The starting design is a 65-residue minibinder of three helices, set against a toxin from Flavobacteriaceae (the sequence may represent just one domain of it).

Target: MTYTLSLLARNDLSNIWEFTLEHWSSDQADKYIREIIEAIEKLCDNPQSGVDYSMVREGYGGIKVKSHMVFYRNAEGNKILIIRCATPKNGCQKQVGQITKFK

Starting design: MSPEARRVVERFRNALEIIEELERSGDPEKARAFANSEASEAFAEFGGYSEKHYGSPERFLAALQ

Folding the sequences together gives this model.
Amino acid sequence: MTYTLSLLARNDLSNIWEFTLEHWSSDQADKYIREIIEAIEKLCDNPQSGVDYSMVREGYGGIKVKSHMVFYRNAEGNKILIIRCATPKNGCQKQVGQITKFK
Amino acid sequence: MSPEARRVVERFRNALEIIEELERSGDPEKARAFANSEASEAFAEFGGYSEKHYGSPERFLAALQ
């Protein structure tokens, strides 16, 4: 089983990396991206480990990685297409542009 | 299922349908704009609702079956 990152998923990962870099460090950002990729690879090794989202839309599933959800669908050729990697809770308050924890 | 739960699920489903359409069209600029706006809101609302009322997305989905 293999996977492909959609354009949206690649954009999501880039945003996660930038957000983590801005609020913590490049080491933390790299580490978190690596954790997400490892979780996707584990899903490829055991496809039944994902949560079934077919009641929302047929063929979809999800896995949780810390504060983010990796959302995917089954694709032809024994592949998994990664659709999104997004936080389900908050479009994250990167918003106010402030990291009060360091100030 | 409550009306709010139905709306949250439908919003999420609609976002997935639009994502599929954007992938098919091959328009990365539109895909990016949608990802950073309406789709993000739909996913966040789904996650927030499921965590608040069911404890997790998995538990919410199980209740829908």

The binder's first helix lies along a target loop running from Tyr53 to Arg57 and reaches the strand residues Tyr60, Phe71 and Arg73. Its second helix spans the target's Leu8, Ala86 and Pro88, while its third rests near the target's Val51, Tyr53 and Met55. All structures and effects described here come from computation, with no experiment behind them.

Round 1 changes Glu45 to Val in the second helix, and computed binding goes up. Neither side chain touches the target steadily, so the contacts do not explain the gain. Val45 is carried forward.

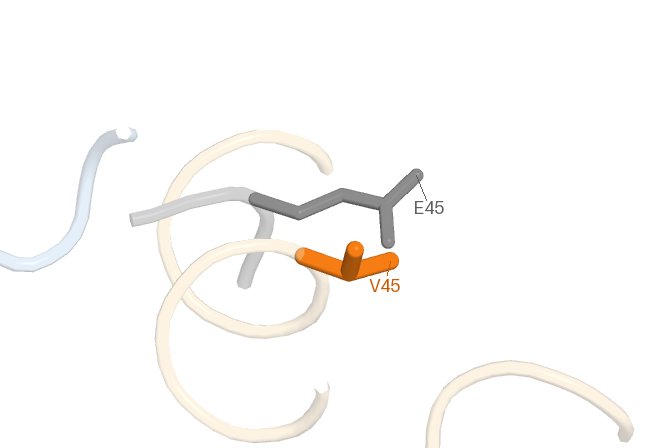
Glu45 to Val, with no target residue near enough to draw; close-ups show the old side chain in gray, the new one in orange and target residues in blue. Each close-up shows one of several predicted models, with close polar atoms joined by dashes; a bond that most other predictions lack is treated as absent in the text.

In round 2, Glu17 to Tyr in the first helix is predicted to destabilize the complex severely. The glutamate lies against the target's Arg57, where its negative charge is a natural match. With tyrosine, no reliable binding arrangement emerges, and Glu17 stays.

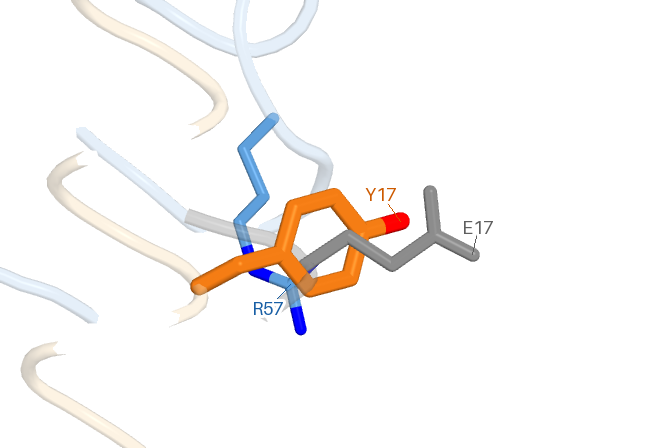
Glu17 to Tyr beside the target's Arg57.

Round 3 tries Ser40 to Asn in the second helix, which leaves predicted binding about level. The serine's hydrogen bond to the target's Arg84 gives way to glancing contact with Arg84 and Asn90. A new backbone hydrogen bond between binder Ala35 and that arginine may compensate. The substitution is not adopted.

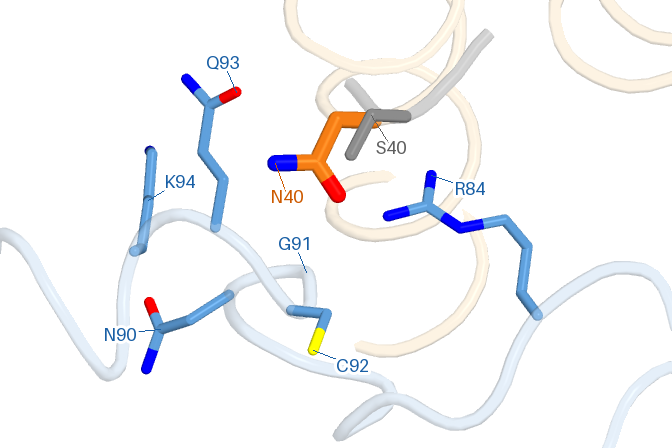
Ser40 to Asn near the target's Arg84 and Asn90.

Pro57 to Tyr, in the third helix, is round 4, and it is expected to hurt badly. Proline only brushes the target's Tyr53, whereas the new ring presses on its Met69 and Pro88. Elsewhere, binder Glu23 loses a salt bridge to target Arg73, and Ser40 loses its hydrogen bond. The added bulk seems to disturb the wider fit, and proline remains.

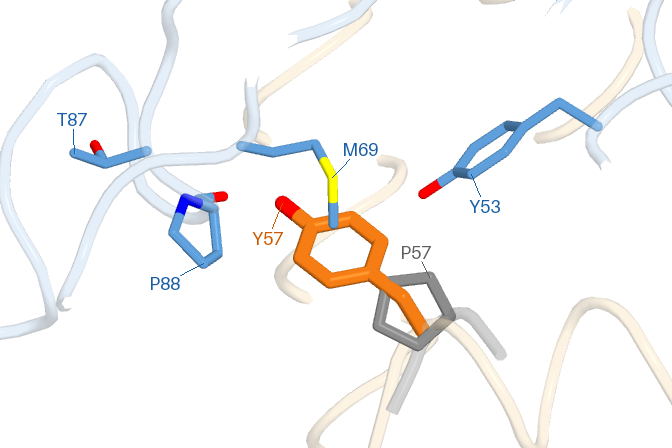
Pro57 to Tyr among the target's Tyr53, Met69 and Pro88.

Round 5 combines Val9 to Thr with Glu20 to Ser in the first helix, and computed binding drops sharply. Val9 only grazes the target's Met55 and Val56, but Glu20 forms a salt bridge with its Arg57 and a hydrogen bond with its Tyr60. The variant has no dependable placement and is dropped. Losing the acid is the likelier cause, although the two changes are not separated.

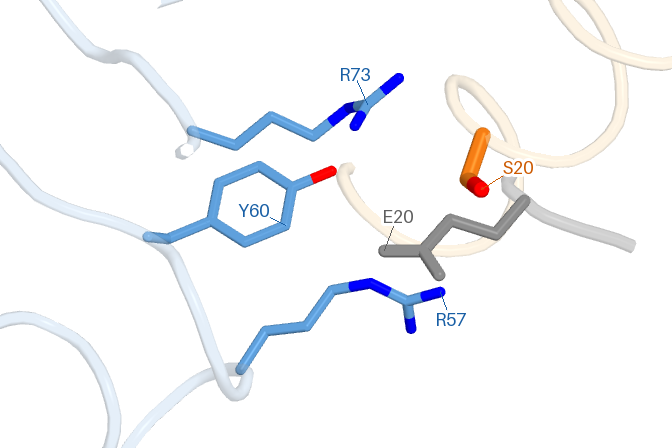
Glu20 to Ser with the target's Arg57, Tyr60 and Arg73.

In round 6, Arg13 to His in the first helix and Arg32 to Gln in the second are together predicted to boost binding. Arg13 hydrogen bonds to the target backbone at Met55 and Val56; histidine instead sits against Val56 and Arg57 and hydrogen bonds to the latter. Gln32 retains contact with target Leu7. Shedding positive charge may suit this arginine-rich face, but neither substitution can claim the credit alone. Both are kept.

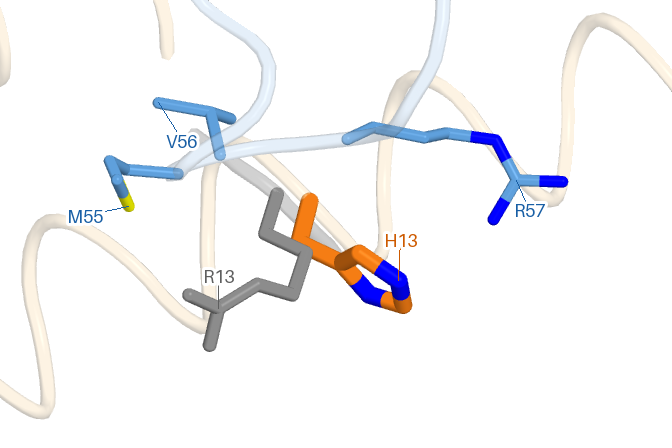
Arg13 to His alongside the target's Met55, Val56 and Arg57.

Round 7 turns Phe43 to Tyr in the second helix, a change predicted to stabilize the complex. Phenylalanine touches the target's Met69 and Phe71. Tyrosine keeps Phe71 and trades Met69 for Ala86, Thr87 and Pro88, plausibly fitting better where strand meets loop. Binder Gln32 also reaches target Asn11. Tyr43 joins the best design so far.

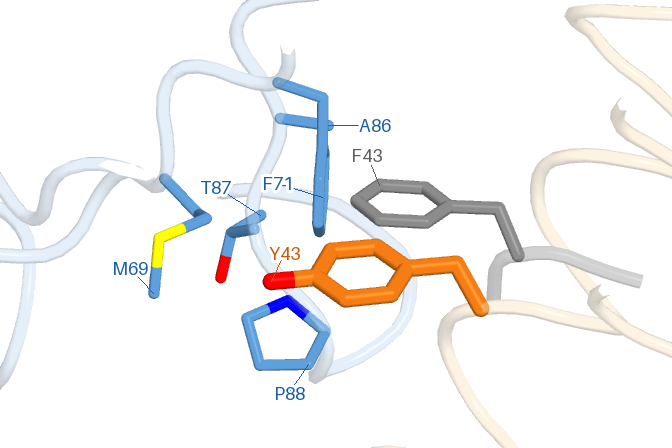
Phe43 to Tyr with the target's Met69, Phe71, Ala86, Thr87 and Pro88.

With Gln32 to Tyr in round 8, computed binding goes down. Both side chains rest on Leu8 and Asn11 of the target's helix and hydrogen bond to Asn11, so the ring adds no partner. Binder Ile19 loses touch with Leu8, a cost that a new hydrogen bond from binder Asn36 to target Arg84 apparently does not repay. Glutamine stays.

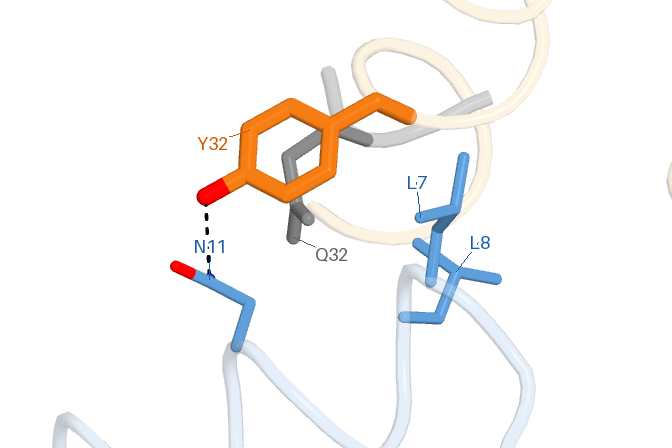
Gln32 to Tyr by the target's Leu7, Leu8 and Asn11.

Round 9 pairs Leu16 to Gln in the first helix with Tyr43 to Phe in the second, and is predicted to diminish binding greatly. Leu16 normally covers the target's Arg57 and Tyr60, and Tyr43 the patch from Phe71 to Pro88, but the variant finds no convincing pose. Earlier designs tolerate Phe43, so suspicion falls mainly on making the hydrophobic position 16 polar. Neither change is retained.

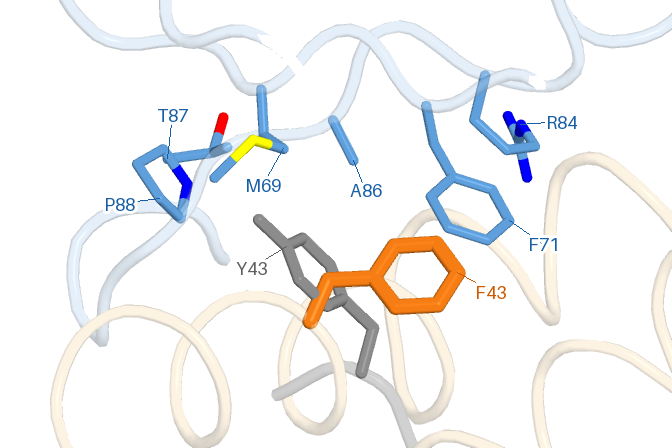
Tyr43 to Phe facing the target's Phe71, Ala86, Thr87 and Pro88.

Ser40 to Ala, in round 10, is expected to hurt. By now the serine only skims the target's Arg84, and alanine just reaches its Gly91. Such faint contacts explain little, though removing a polar group beside an arginine may carry a cost. Alanine is set aside.

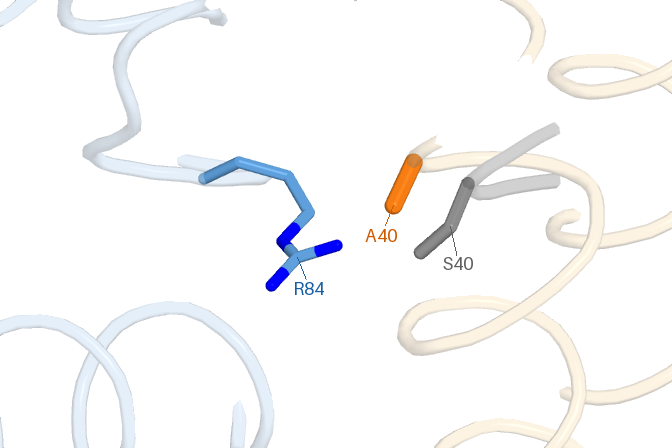
Ser40 to Ala near the target's Arg84.

Round 11 joins Ser40 to Asn with Gly47 to Tyr, both in the second helix, and computed binding rises. Asn40 now hydrogen bonds to the target's Arg84, while binder Ala35 gives up its backbone bond to that residue. Tyr47 lies on the target's Pro88, which glycine scarcely reaches, and aromatic rings often pair well with proline. The neutral result for Asn40 in round 3 points toward the tyrosine, but that comparison involves an earlier design. Both go forward.

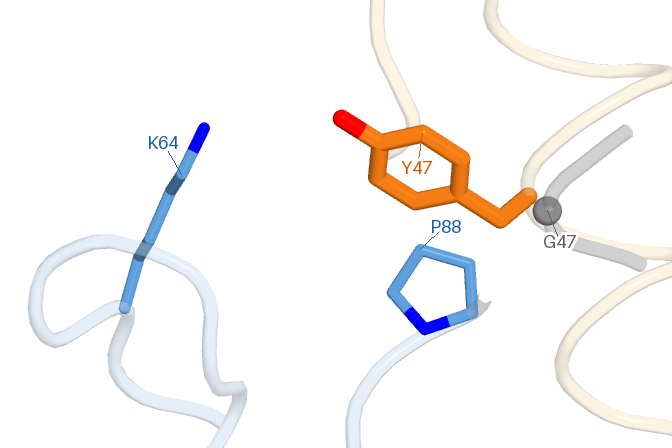
Gly47 to Tyr with the target's Lys64 and Pro88.

In round 12, Glu58 to Lys in the third helix makes little difference to predicted binding. Either residue leans on the target's Val51, probably through its hydrocarbon stem, which would leave the charge unimportant. Glu58 remains.

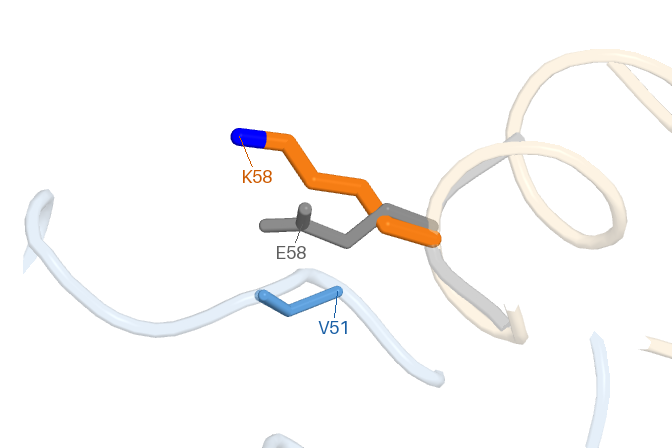
Glu58 to Lys next to the target's Val51.

Round 13 brings His13 to Ile in the first helix and Ala35 to Gln in the second, which are predicted to destabilize the complex markedly. Isoleucine adds contact with the target's Tyr53 and Tyr60 but cannot supply histidine's hydrogen bond to Arg57. Gln35, like alanine, meets target Leu8. The binder shifts, pulling its Phe12 off the target's Tyr53 and Val56 and its Leu16 off Arg57. Either substitution could be responsible, and both are discarded.

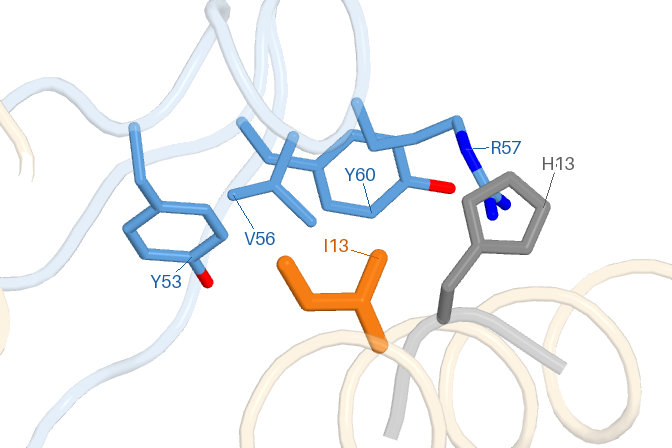
His13 to Ile amid the target's Tyr53, Val56, Arg57 and Tyr60.

Round 14 returns to Glu17 to Tyr, and computed binding is essentially unchanged. The ring takes over the contact with target Arg57, while binder Glu20 moves its salt bridge from Arg57 to the target's Arg73. The contrast with round 2 suggests that tolerance here depends on the rest of the binder. Glu17 is retained.

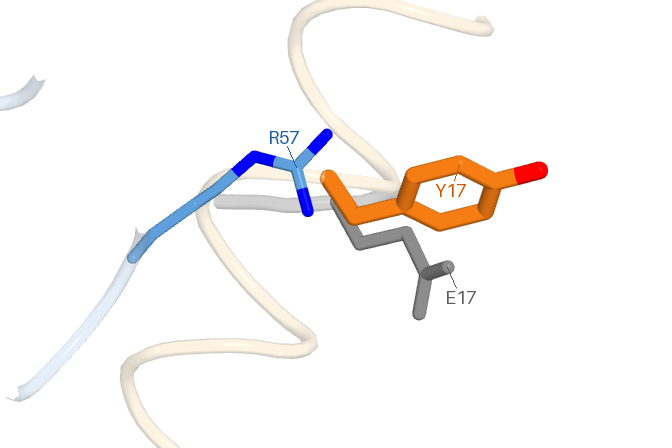
Glu17 to Tyr against the target's Arg57.

In round 15, Ala44 to Pro in the second helix and Leu64 to Tyr in the third are predicted to diminish binding. The two positions keep their respective target partners, Pro88 and Met55. Glu20 again switches arginines, but it does so at no evident cost in round 14. Proline may strain the helix, or tyrosine may suit methionine less well than leucine does. The pair is dropped.

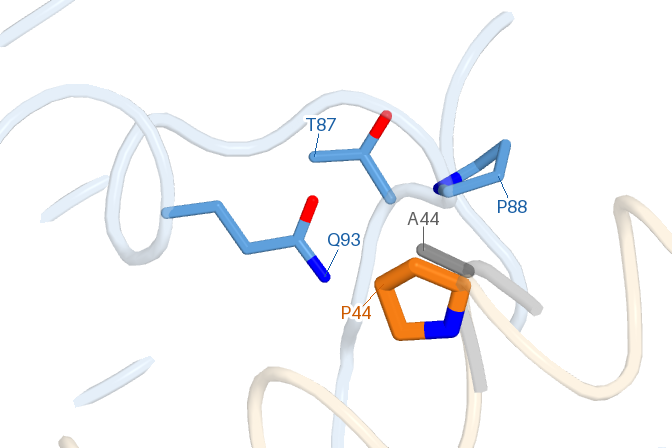
Ala44 to Pro near the target's Thr87, Pro88 and Gln93.

Round 16 couples Glu17 to Asp in the first helix with Phe46 to Gln in the second, and computed binding falls steeply. The model cannot place this variant with confidence. Aspartate shortens the reach toward target Arg57, while glutamine removes a ring that lies on the target's Tyr53 and Val56. Losing that hydrophobic cover is a plausible cause, though it is not tested alone. Both original residues stay.

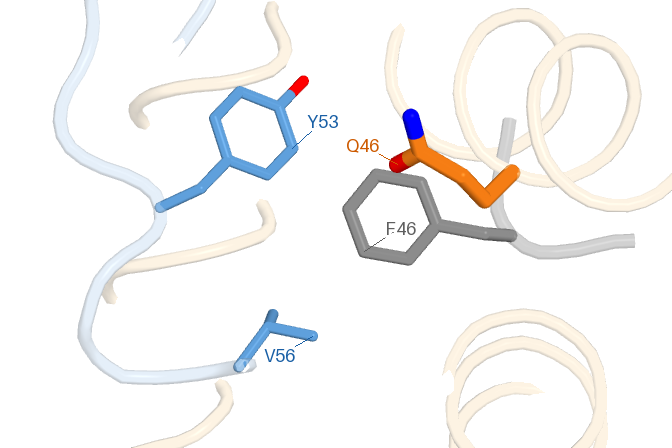
Phe46 to Gln beside the target's Tyr53 and Val56.

Glu20 to Tyr, in round 17, is expected to hurt a great deal. The salt bridge to target Arg57 and the hydrogen bond to Tyr60 disappear, and the ring settles on the target's Arg73 and Leu81. The binder shifts, with Phe12 and Leu16 losing contacts as in round 13. The acid appears to help hold the first helix in place, and it is kept.

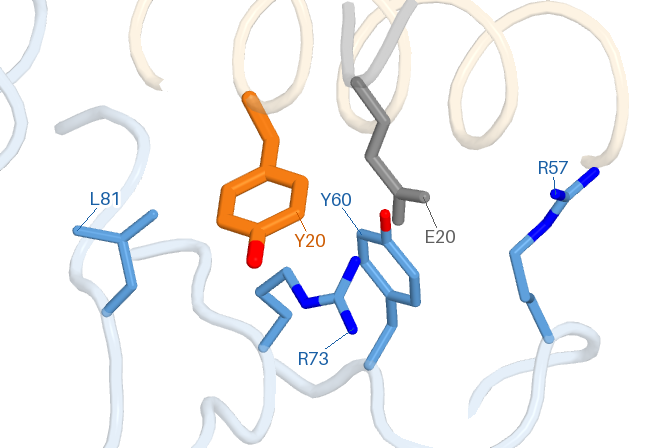
Glu20 to Tyr among the target's Arg57, Tyr60, Arg73 and Leu81.

Round 18 makes Glu20 to Asp in the first helix and Leu61 to Val in the third, with predicted binding holding steady. Aspartate keeps the hydrogen bond to target Tyr60 and bridges both Arg57 and Arg73, while valine still touches target Tyr53. Binder His13 loses its hydrogen bond and Phe12 its contact with Tyr53, perhaps offsetting the extra salt bridge. Neither substitution is adopted.

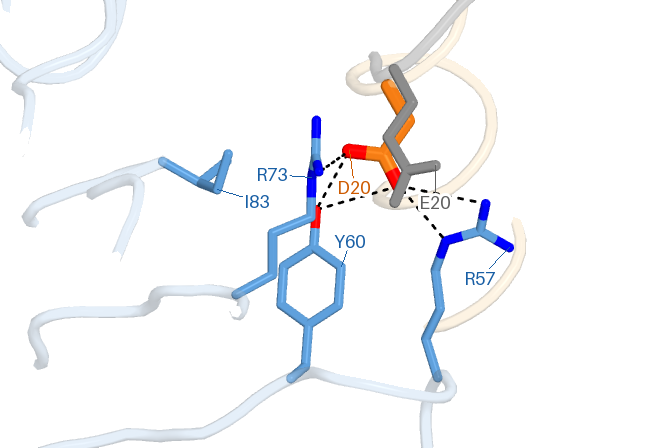
Glu20 to Asp with the target's Arg57, Tyr60 and Arg73.

The best design overall is the one from round 11, carrying His13, Gln32, Asn40, Tyr43, Val45 and Tyr47. Its interface is modelled with confidence, and it is predicted to bind far better than the starting design.

Final design: MSPEARRVVERFHNALEIIEELERSGDPEKAQAFANSEANEAYAVFYGYSEKHYGSPERFLAALQ

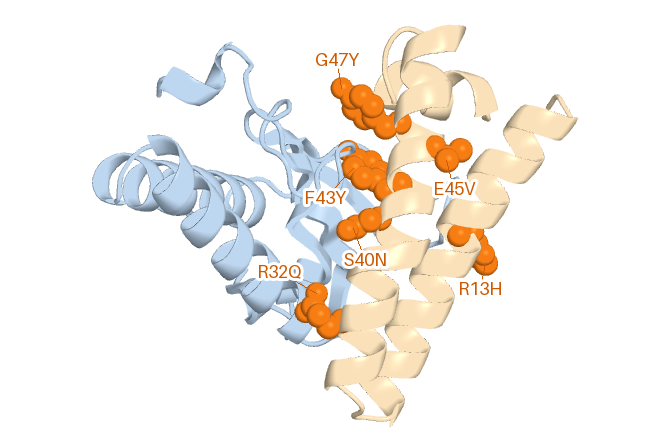
The whole final complex, with the target in pale blue, the binder in pale orange and side chains that differ from the start as orange spheres.

Against this target, the predictions favor hydrophobic cover for the loop around its Tyr53 and Val56, supplied by binder Phe12 and Phe46, with Leu16 lying over its Arg57 and Tyr60. They favor an acid at binder position 20, within reach of the target's Arg57 or Arg73, and tyrosines at 43 and 47 against the surface around its Pro88. The preferred design also places polar side chains at 13, 32 and 40, hydrogen bonded to the target's Arg57, Asn11 and Arg84 respectively, although each arrived alongside another substitution. Valine is preferred to glutamate at 45 for reasons the contacts do not reveal, and position 58 accepts either charge.

The models argue against removing the acid at 20, placing tyrosine at 32 or 57, or putting alanine at 40. Less certainly, since the evidence comes from paired changes, they discourage polar replacements at 16 and 46. Extra contact at one position is not expected to help when it displaces the first helix from the target loop.